# Substitutions in a nanobody designed against cytochrome b-c1 complex subunit 7

Target, cytochrome b-c1 complex subunit 7 from Kluyveromyces lactis: MPQTFTSIAKIGDYILRTPALAKVVVPIAHQFINLSGYRKMGLRFDDLIEEENELAQTALRRLPADESYARIYRIINAHQLSLSHHLLPKDKWTKPEDDIPYLTPYLLEAEAFVKEKEELDNLEVAK

Starting nanobody (numbered sequentially, not by an antibody scheme): EVQLVESGGGLVQPGRSLTLSCAASGFTSSLGIMGWYRQAPGKQRELVAAIQDDVTIYADSVKGRFTISRDNAKNSIYLQMNSLRPEDTALYYCAAHRIRRGGPLQYWGQGTQVTVSS

Predicted complex (target, then binder):
């Protein structure tokens, strides 16, 4: 996987140019215009990525166990807050520096791997 | 459409074991985050255990006694409850947590009663 796909500066641009990722990320972004709103519930932006597609499922399976544990805990906590119509205290809101795109690199790697395999398979069948 | 169906509740004596099951249907892909919640009379609904893939979370009050597991072929999760105590008495709910186009969604079963008493 090229390093450029894991660069924070390039991840946003790559997502918009990748049709499968755009289908997952762009609709979420449109529904959550105020990015600070999800942070008040302790969430990160990547927690909002729609998970019911093949790329997302592949990325989630590759996520390190400690990251997966933390992600599950954040999502469940946010749902509990939503059920009780509460927000976290301000000192517990997700800070911008802690809003790490932890899942996006794995999505980019999964997409790049699929494309690389397709190119190799096409070369092998070129007869 | 989406359906979560719990089973396995009942009346048991303290110290005994019980297994809850939850079958999920109506989802278009593999199961995401699923879990068990419980609500005792006069108390708020609380998380008992959650699972996604092979990663599990437990409430402190049940760690070491309860085990959540998943059978992807049957789209089902289970809660093995050992060393049951009277304070485990509650209505147990299966839940599924999803992130969809309209944001986070929770799906709930109707619940299965677990009563632990002599």
């Amino acid at each position: 996987m090229p390093q450029t796909f894991t660069s924070i500066a390039k991840i946003g641009d790559y997502i918009l140019r990748t049709p499968a990722l755009a289908k997952v990320v762009v609709p979420i972004a449109h529904q959550f215009i105020n990015l600070s709103g999800y942070r008040k519930m302790g969430l990160r932006f990547d927690d909002l990525i729609e998970e019911e597609n093949e790329l997302a499922q592949t990325a989630l399976r590759r996520l390190p166990a400690d990251e997966s544990y933390a992600r599950i805990y954040r999502i469940i906590n946010a749902h509990q807050l939503s059920l009780s119509h509460h927000l976290l205290p301000k000192d517990k809101w997700t800070k911008p520096e802690d809003d790490i795109p932890y899942l996006t690199p794995y999505l980019l790697e999964a997409e790049a791997f699929v494309k690389e395999k397709e190119e190799l398979d096409n070369l092998e069948v070129a007869k | 459409e989406v359906q979560l169906v719990e089973s396995g509740g009942g009346l048991v004596q303290p110290g005994r074991s019980l297994t809850l099951s939850c079958a999920a249907s109506g989802f278009t892909s593999s199961l995401g985050i699923m879990g068990w919640y419980r609500q005792a009379p006069g108390k708020q609904r609380e998380l008992v255990a959650a699972i996604q893939d092979d990663v599990t979370i437990y409430a402190d009050s049940v760690k070491g006694r309860f085990t959540i597991s998943r059978d992807n072929a049957k789209n089902s999760i289970y809660l093995q409850m050992n060393s049951l105590r009277p304070e485990d008495t509650a209505l147990y709910y299966c839940a599924a947590h999803r992130i969809r186009r309209g944001g986070p969604l929770q799906y709930w079963g109707q619940g299965t009663q677990v009563t632990v008493s002599s």

All structures and outcomes were predicted computationally, and none was measured by experiment.

## 1. Ile57Met/Leu105Ala

The interface after Ile57Met/Leu105Ala was predicted to be more stable, and this variant became the best design so far. In CDR2, methionine covered the same hydrophobic target residues as isoleucine: Tyr69, Ile72 and Tyr73. CDR3 position 105 only grazed target His79 with either side chain, so the contacts did not explain the gain.

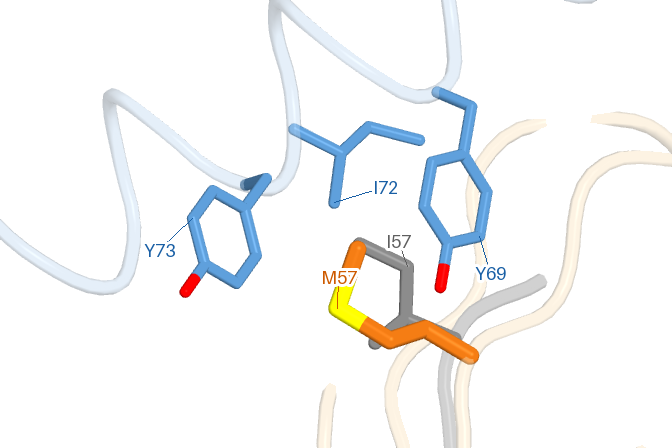
Ile57Met beside target Tyr69, Ile72 and Tyr73, with the old side chain gray, the new one orange and target residues blue. Only one of the repeated predictions is pictured each time, with dashes for its possible hydrogen bonds; the discussion ignores those that don't recur across predictions.

## 2. Arg98Tyr/Arg100Tyr

With Arg98Tyr/Arg100Tyr, binding was expected to be comparable, and the pair was not kept. Both CDR3 arginines had formed salt bridges with target Glu52. Tyr98 instead made a backbone hydrogen bond to target His79 and Tyr100 lay against target Val26, which may have offset the lost charge pairing.

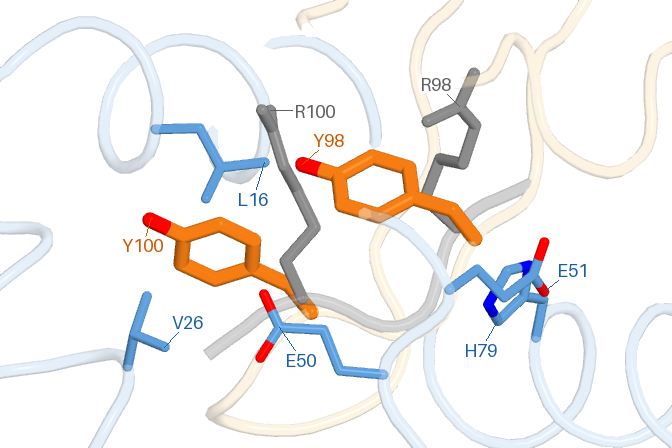
Arg98Tyr/Arg100Tyr near target Val26, Glu51 and His79, with the old binder superimposed on the new pose.

## 3. Gln52Lys/Gln106Asp

When Gln52Lys/Gln106Asp was introduced, predicted binding weakened. In CDR2, Lys52 exchanged a hydrogen bond to target Arg71 for one to Gln57 and a salt bridge with Glu51. In CDR3, the shorter Asp106 still bonded to target His79 but no longer to its backbone. The new charge pair apparently did not cover the losses.

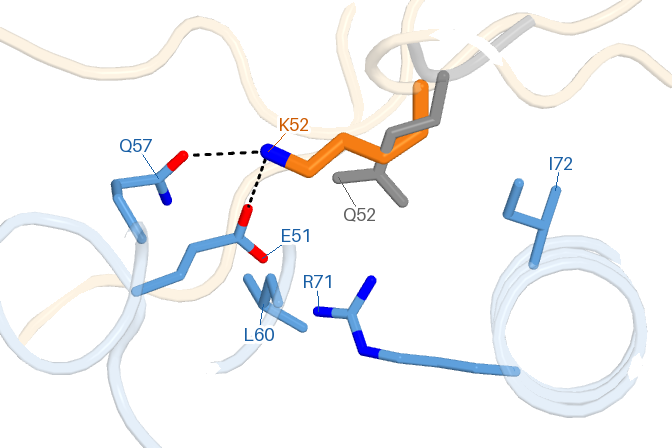
Gln52Lys among target Glu51, Gln57, Arg71 and Ile72.

## 4. Ile99Arg/Pro104Gln

In this model, Ile99Arg/Pro104Gln probably left the nanobody worse at binding. Within CDR3, Arg99 preserved the packing against target Leu48, Ile49 and Glu50 and added a hydrogen bond to Gln31, while Gln104 bonded to target His79. Binder Arg100, however, lost its salt bridge with target Glu52, a possible cost.

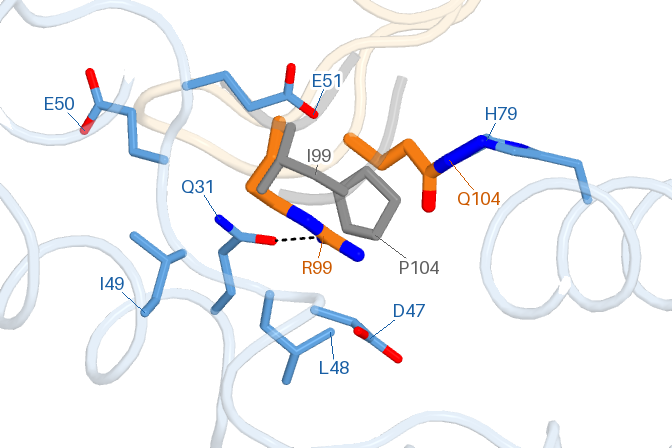
Ile99Arg/Pro104Gln with target Gln31, Leu48, Glu51 and His79.

## 5. Thr56Tyr/His97Trp

The computed effect of Thr56Tyr/His97Trp on binding was negative. CDR2 position 56 remained peripheral. In CDR3, Trp97 rested on target Ile76 and His79, but binder positions 97 and 106 each lost a hydrogen bond to His79, suggesting that the bulky ring disturbed this polar site.

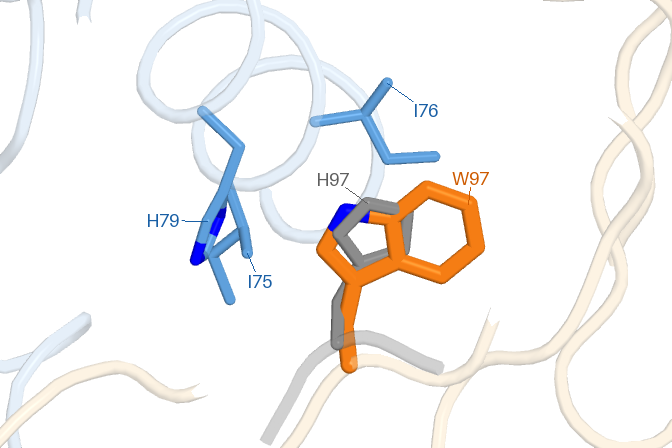
His97Trp beside target Ile75, Ile76 and His79.

## 6. Asp53Leu/His97Val/Gln106His

Asp53Leu/His97Val/Gln106His was predicted to be slightly beneficial, and all three substitutions were carried forward. In CDR2, Leu53 lay against target Arg61, which aspartate had scarcely reached. Val97 gave up the hydrogen bond to target His79, while His106 maintained one. Added packing, including binder Leu31 on target Gln57 and Arg61 and binder Ile99 on target Ile75, may have outweighed the lost polar contacts.

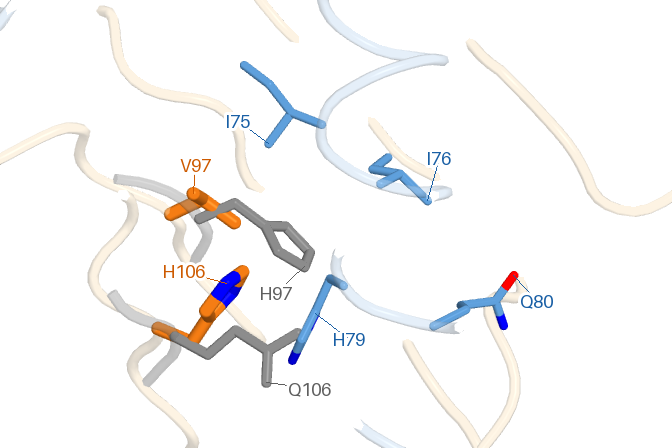
His97Val/Gln106His near target Ile75, Ile76, His79 and Gln80.

## 7. Gln52Lys/Leu53Asp

The modelled interface after Gln52Lys/Leu53Asp was less stable. Lys52 lost the hydrogen bond to target Arg71 without gaining a salt bridge. Asp53 made no steady contact, suggesting that target Arg61 served here as a packing surface more than as a charge partner.

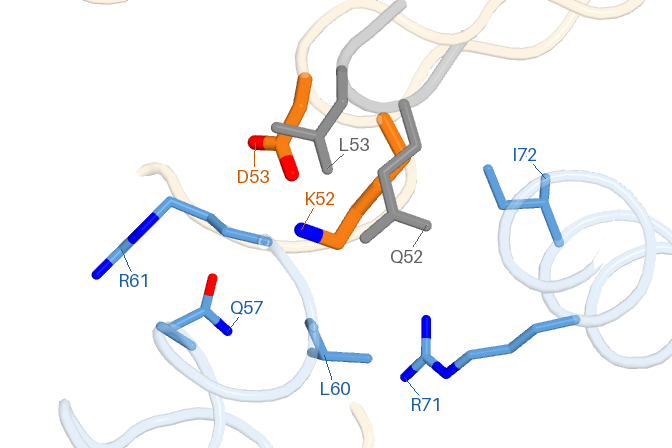
Gln52Lys/Leu53Asp with target Leu60, Arg61, Arg71 and Ile72.

## 8. Met57Ile/Gly102Tyr

With Met57Ile/Gly102Tyr, binding was expected to be poorer. Ile57 retained methionine's partners and added target Ile76, while CDR3 position 102 had no steady contact before or after. These local contacts did not explain the decline, although binder Leu31 and Val55 parted from target Arg61 and Ala65, respectively.

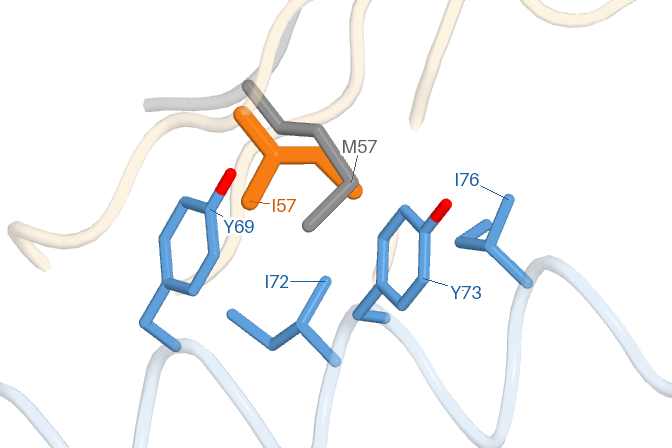
Met57Ile beside target Tyr69, Ile72, Tyr73 and Ile76.

## 9. Gln52Lys/His106Asp

When Gln52Lys/His106Asp was introduced, predicted binding was essentially unchanged, and neither substitution was kept. Lys52 again lost the bond to target Arg71, and Asp106 hydrogen-bonded to target His79 without histidine's packing. The pose shifted, bringing framework Tyr37 and Leu47 onto target Leu83 and Gln80, perhaps in compensation.

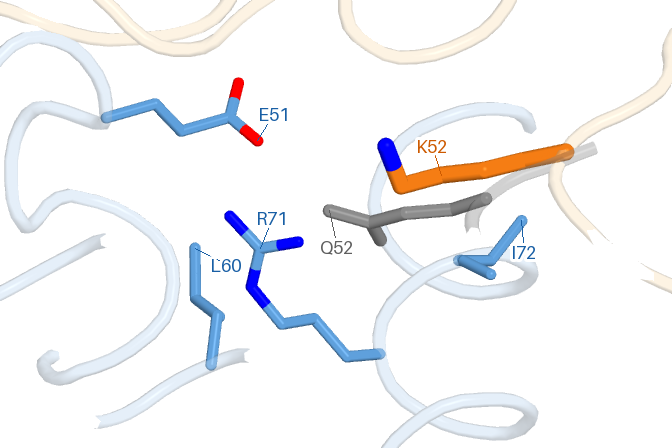
Gln52Lys near target Glu51, Leu60, Arg71 and Ile72.

## 10. Ile33Phe/Val97Lys/Arg101Phe

In this model, Ile33Phe/Val97Lys/Arg101Phe left the nanobody far worse at binding, and it could not be placed reliably. Ile33 of CDR1 had sat against target Ile72 and Ile75, whereas CDR3 Val97 and Arg101 had been marginal. A ring may have crowded that aliphatic patch, but no substitution was tested alone.

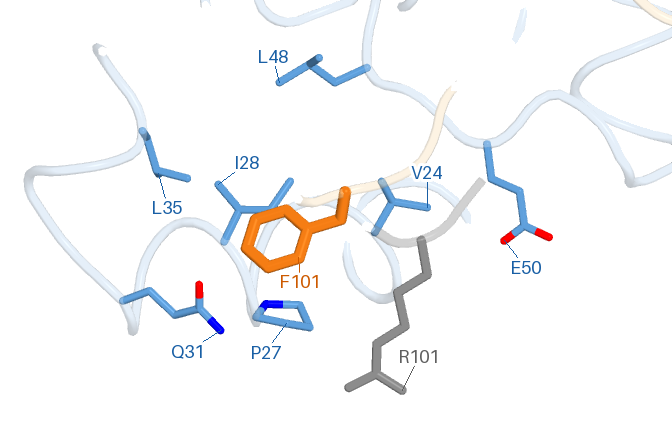
Arg101Phe with target Ile28, Gln31, Leu48 and Glu50.

## 11. Ser29Gln/Val55Trp/Ile99Lys

The predicted effect of Ser29Gln/Val55Trp/Ile99Lys on binding was negative. In CDR1, Gln29 lost serine's hydrogen bond to target Gln57, and in CDR2, Trp55 traded target Tyr69 for Ser68. Lys99 formed a salt bridge with target Glu51 but left Ile75 and approached the like-charged Arg71, plausibly a poor exchange for hydrophobic contact.

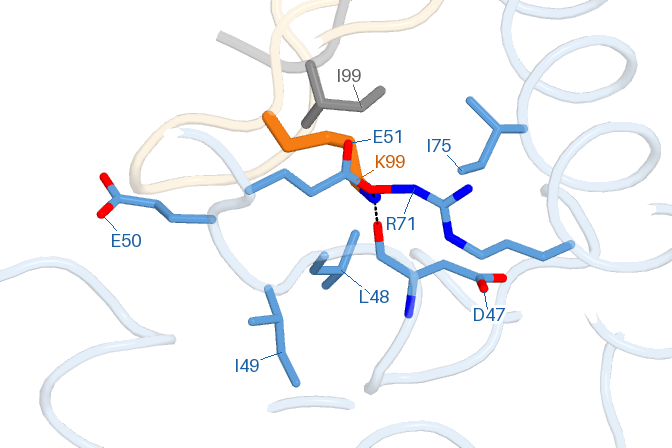
Ile99Lys among target Asp47, Leu48, Glu51, Arg71 and Ile75.

## 12. Leu53Ile/His106Gln

Relative to the best design so far, Leu53Ile/His106Gln was predicted to be detrimental. Ile53 still met target Arg61, and Gln106 held target His79 while adding a hydrogen bond to Ser82. The cost may have arisen in CDR1, where Thr28, Ser29 and Leu31 lost contacts with target Glu52, Gln57 and Arg61.

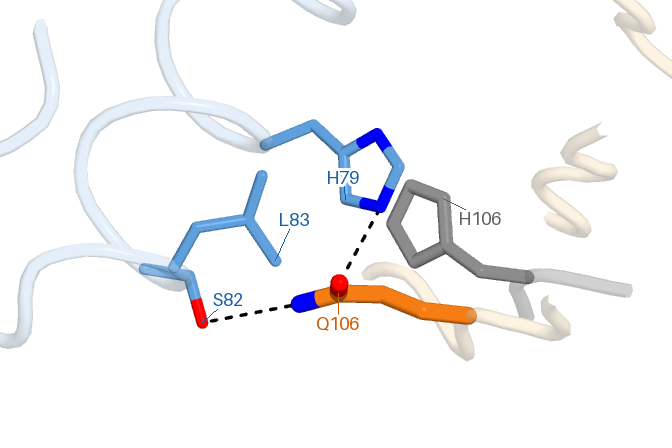
His106Gln beside target His79, Ser82 and Leu83.

## 13. Ile33Phe/Arg101Val

The computed interface after Ile33Phe/Arg101Val was far less stable, with no dependable binding geometry. Binder Val97 was untouched this time, and Arg101 had only brushed target Glu50. Crowding of target Ile72 and Ile75 by Phe33 was thus the likelier cause, though loss of the arginine could not be excluded.

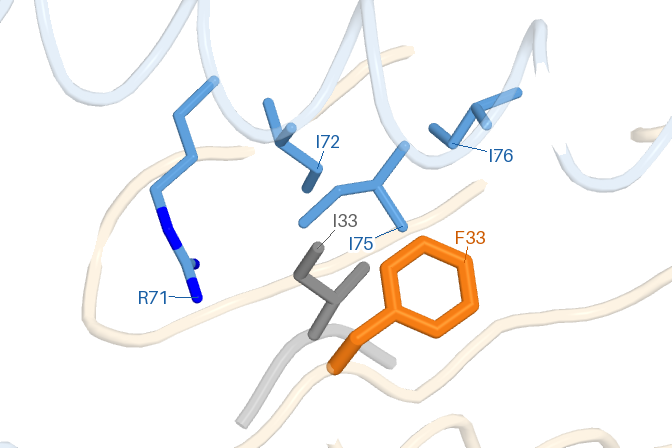
Ile33Phe with target Arg71, Ile72, Ile75 and Ile76.

## 14. Met57Leu/Arg101Lys/His106Val

With Met57Leu/Arg101Lys/His106Val, poorer binding was expected. Leu57 kept target Tyr69 and Tyr73 but lost Ile72, and Lys101 stayed at the margin. Val106 touched target His79 without the hydrogen bond, which its nonpolar side chain could not supply. Either loss may have contributed.

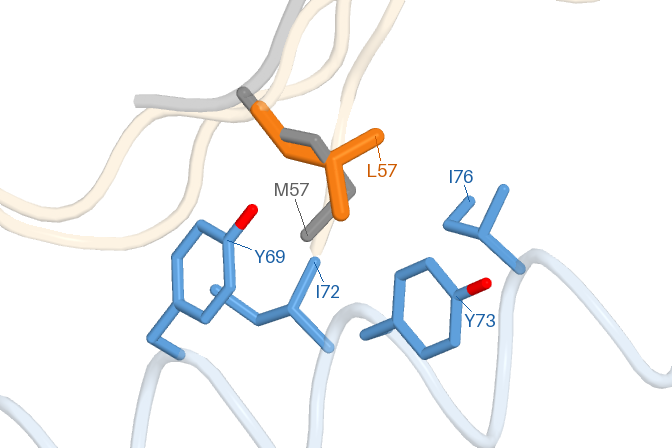
Met57Leu near target Tyr69, Ile72, Tyr73 and Ile76.

## 15. Leu31Asn/Arg100Tyr/His106Leu

When Leu31Asn/Arg100Tyr/His106Leu was introduced, modelled binding weakened. Asn31 hydrogen-bonded to target Gln57 but left Arg61, and Tyr100 leaned on target Gln31 and Glu52. Leu106 lost the hydrogen bond to target His79 while its backbone paired with target Ile28, Ala29 and His30. Binder Ile99 also left target Ile75, suggesting an unfavorable rearrangement around CDR3.

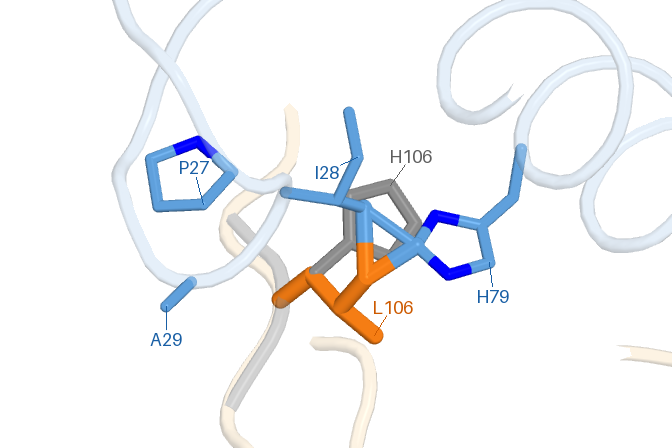
His106Leu with target Pro27, Ile28, Ala29 and His79, the old binder superimposed on the new pose.

## 16. Ser29Phe/Met57Leu/His106Gln

In this model, Ser29Phe/Met57Leu/His106Gln left binding no better or worse, and it was not adopted. Phe29 replaced a hydrogen bond to target Gln57 with broader packing across Glu52, Asn53, Glu54 and Gln57. Leu57 this time retained target Ile72 and added Ile76, and Gln106 held target His79. Lost contacts with target Arg61 and Ala65 may have cancelled the gains.

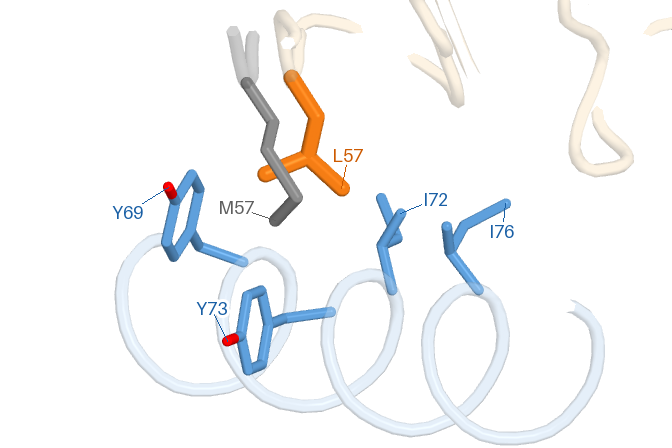
Met57Leu beside target Tyr69, Ile72, Tyr73 and Ile76.

## 17. Ile33Tyr/Ala50Gln

The predicted effect of Ile33Tyr/Ala50Gln on binding was strongly negative, and no credible complex emerged. Ile33 had contacted target Ile72 and Ile75, with CDR2 Ala50 just reaching target Ile72 and Ile76. Both replacements were larger and more polar, presumably a poor match for this hydrophobic helix face.

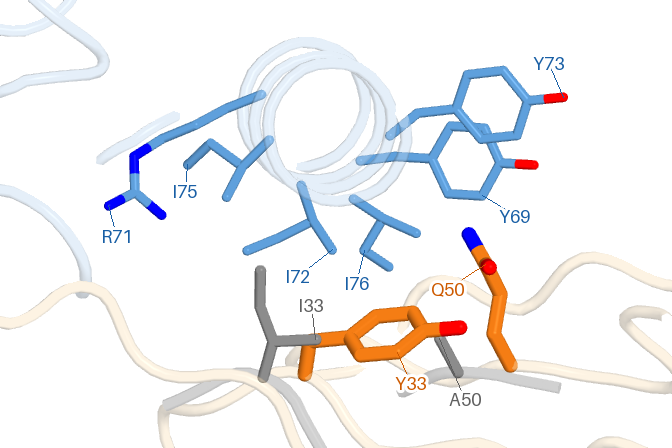
Ile33Tyr/Ala50Gln with target Ile72, Tyr73, Ile75 and Ile76.

## 18. Ile33Leu/His106Gln

Ile33Leu/His106Gln was predicted to be beneficial for binding, and both substitutions were kept. Leu33 preserved the packing on target Ile72 and Ile75 and added a backbone hydrogen bond to Glu51. Gln106 lost the hydrogen bond to target His79 but lay against both His79 and Leu83. His106Gln had accompanied no gain in variants 12 and 16, which pointed to Leu33 without isolating it.

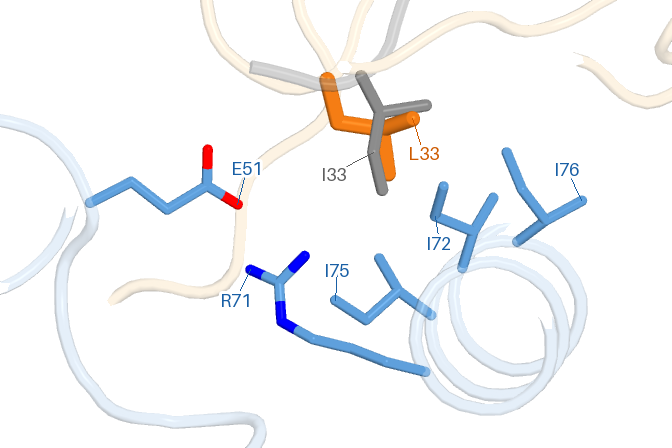
Ile33Leu among target Glu51, Ile72, Ile75 and Ile76.

## 19. Gln52Glu/Ile99Leu

The modelled interface after Gln52Glu/Ile99Leu was about as stable as before, and the pair was not retained. Glu52 of the binder formed a salt bridge with target Arg71 but lay near target Glu51, so attraction and repulsion may have balanced. Leu99 kept target Leu43, Leu48 and Ile75 and also reached Asp47 and His79.

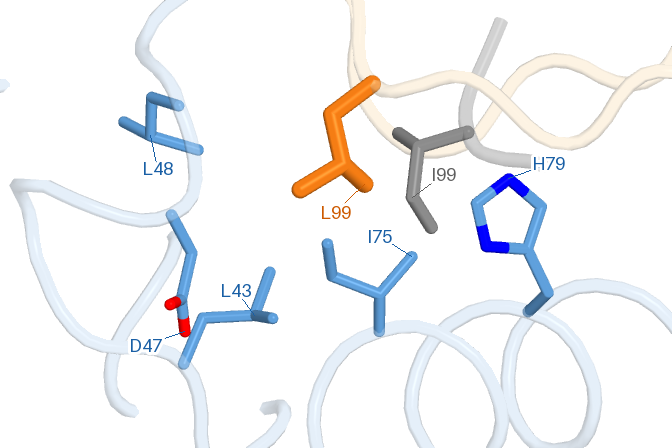
Ile99Leu with target Leu43, Asp47, Leu48, Ile75 and His79.

## Final design and target preferences

Variant 18 was the best overall and was predicted to bind far better than the starting nanobody, with moderate confidence in the modelled interface. It carried Ile33Leu/Asp53Leu/Ile57Met/His97Val/Leu105Ala, position 106 having returned to glutamine.

Final sequence: EVQLVESGGGLVQPGRSLTLSCAASGFTSSLGLMGWYRQAPGKQRELVAAIQLDVTMYADSVKGRFTISRDNAKNSIYLQMNSLRPEDTALYYCAAVRIRRGGPAQYWGQGTQVTVSS

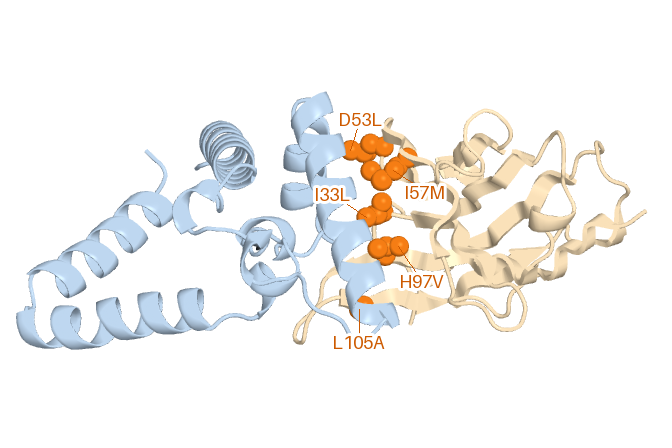
The final complex, with the target pale blue, the binder pale orange and side chains that differ from the start as orange spheres.

The predictions favored moderately sized nonpolar side chains on the target helix bearing Tyr69, Ile72, Tyr73, Ile75 and Ile76, supplied by binder Leu33, Leu47, Val55, Met57 and Val97 alongside the small Ala50. They also favored leucine at binder position 53, against target Leu60 and Arg61, and isoleucine or leucine at 99, against target Leu43, Leu48 and Ile75.

Around this core, the preferred design placed neutral Gln52 between the opposite charges of target Glu51 and Arg71, Ser30 by target Gln57, and Arg98 and Arg100 by target Glu52, although tyrosines were tolerated in place of these arginines. Glutamine or histidine at binder position 106 suited target His79.

The predictions most strongly disfavored variants with an aromatic residue at binder position 33. Variants with a large side chain at 97, a positive charge at 99 or an aliphatic residue at 106 also tended to fare worse, and lysine at 52 never accompanied a gain. Because every variant combined substitutions, these positional preferences remained inferences.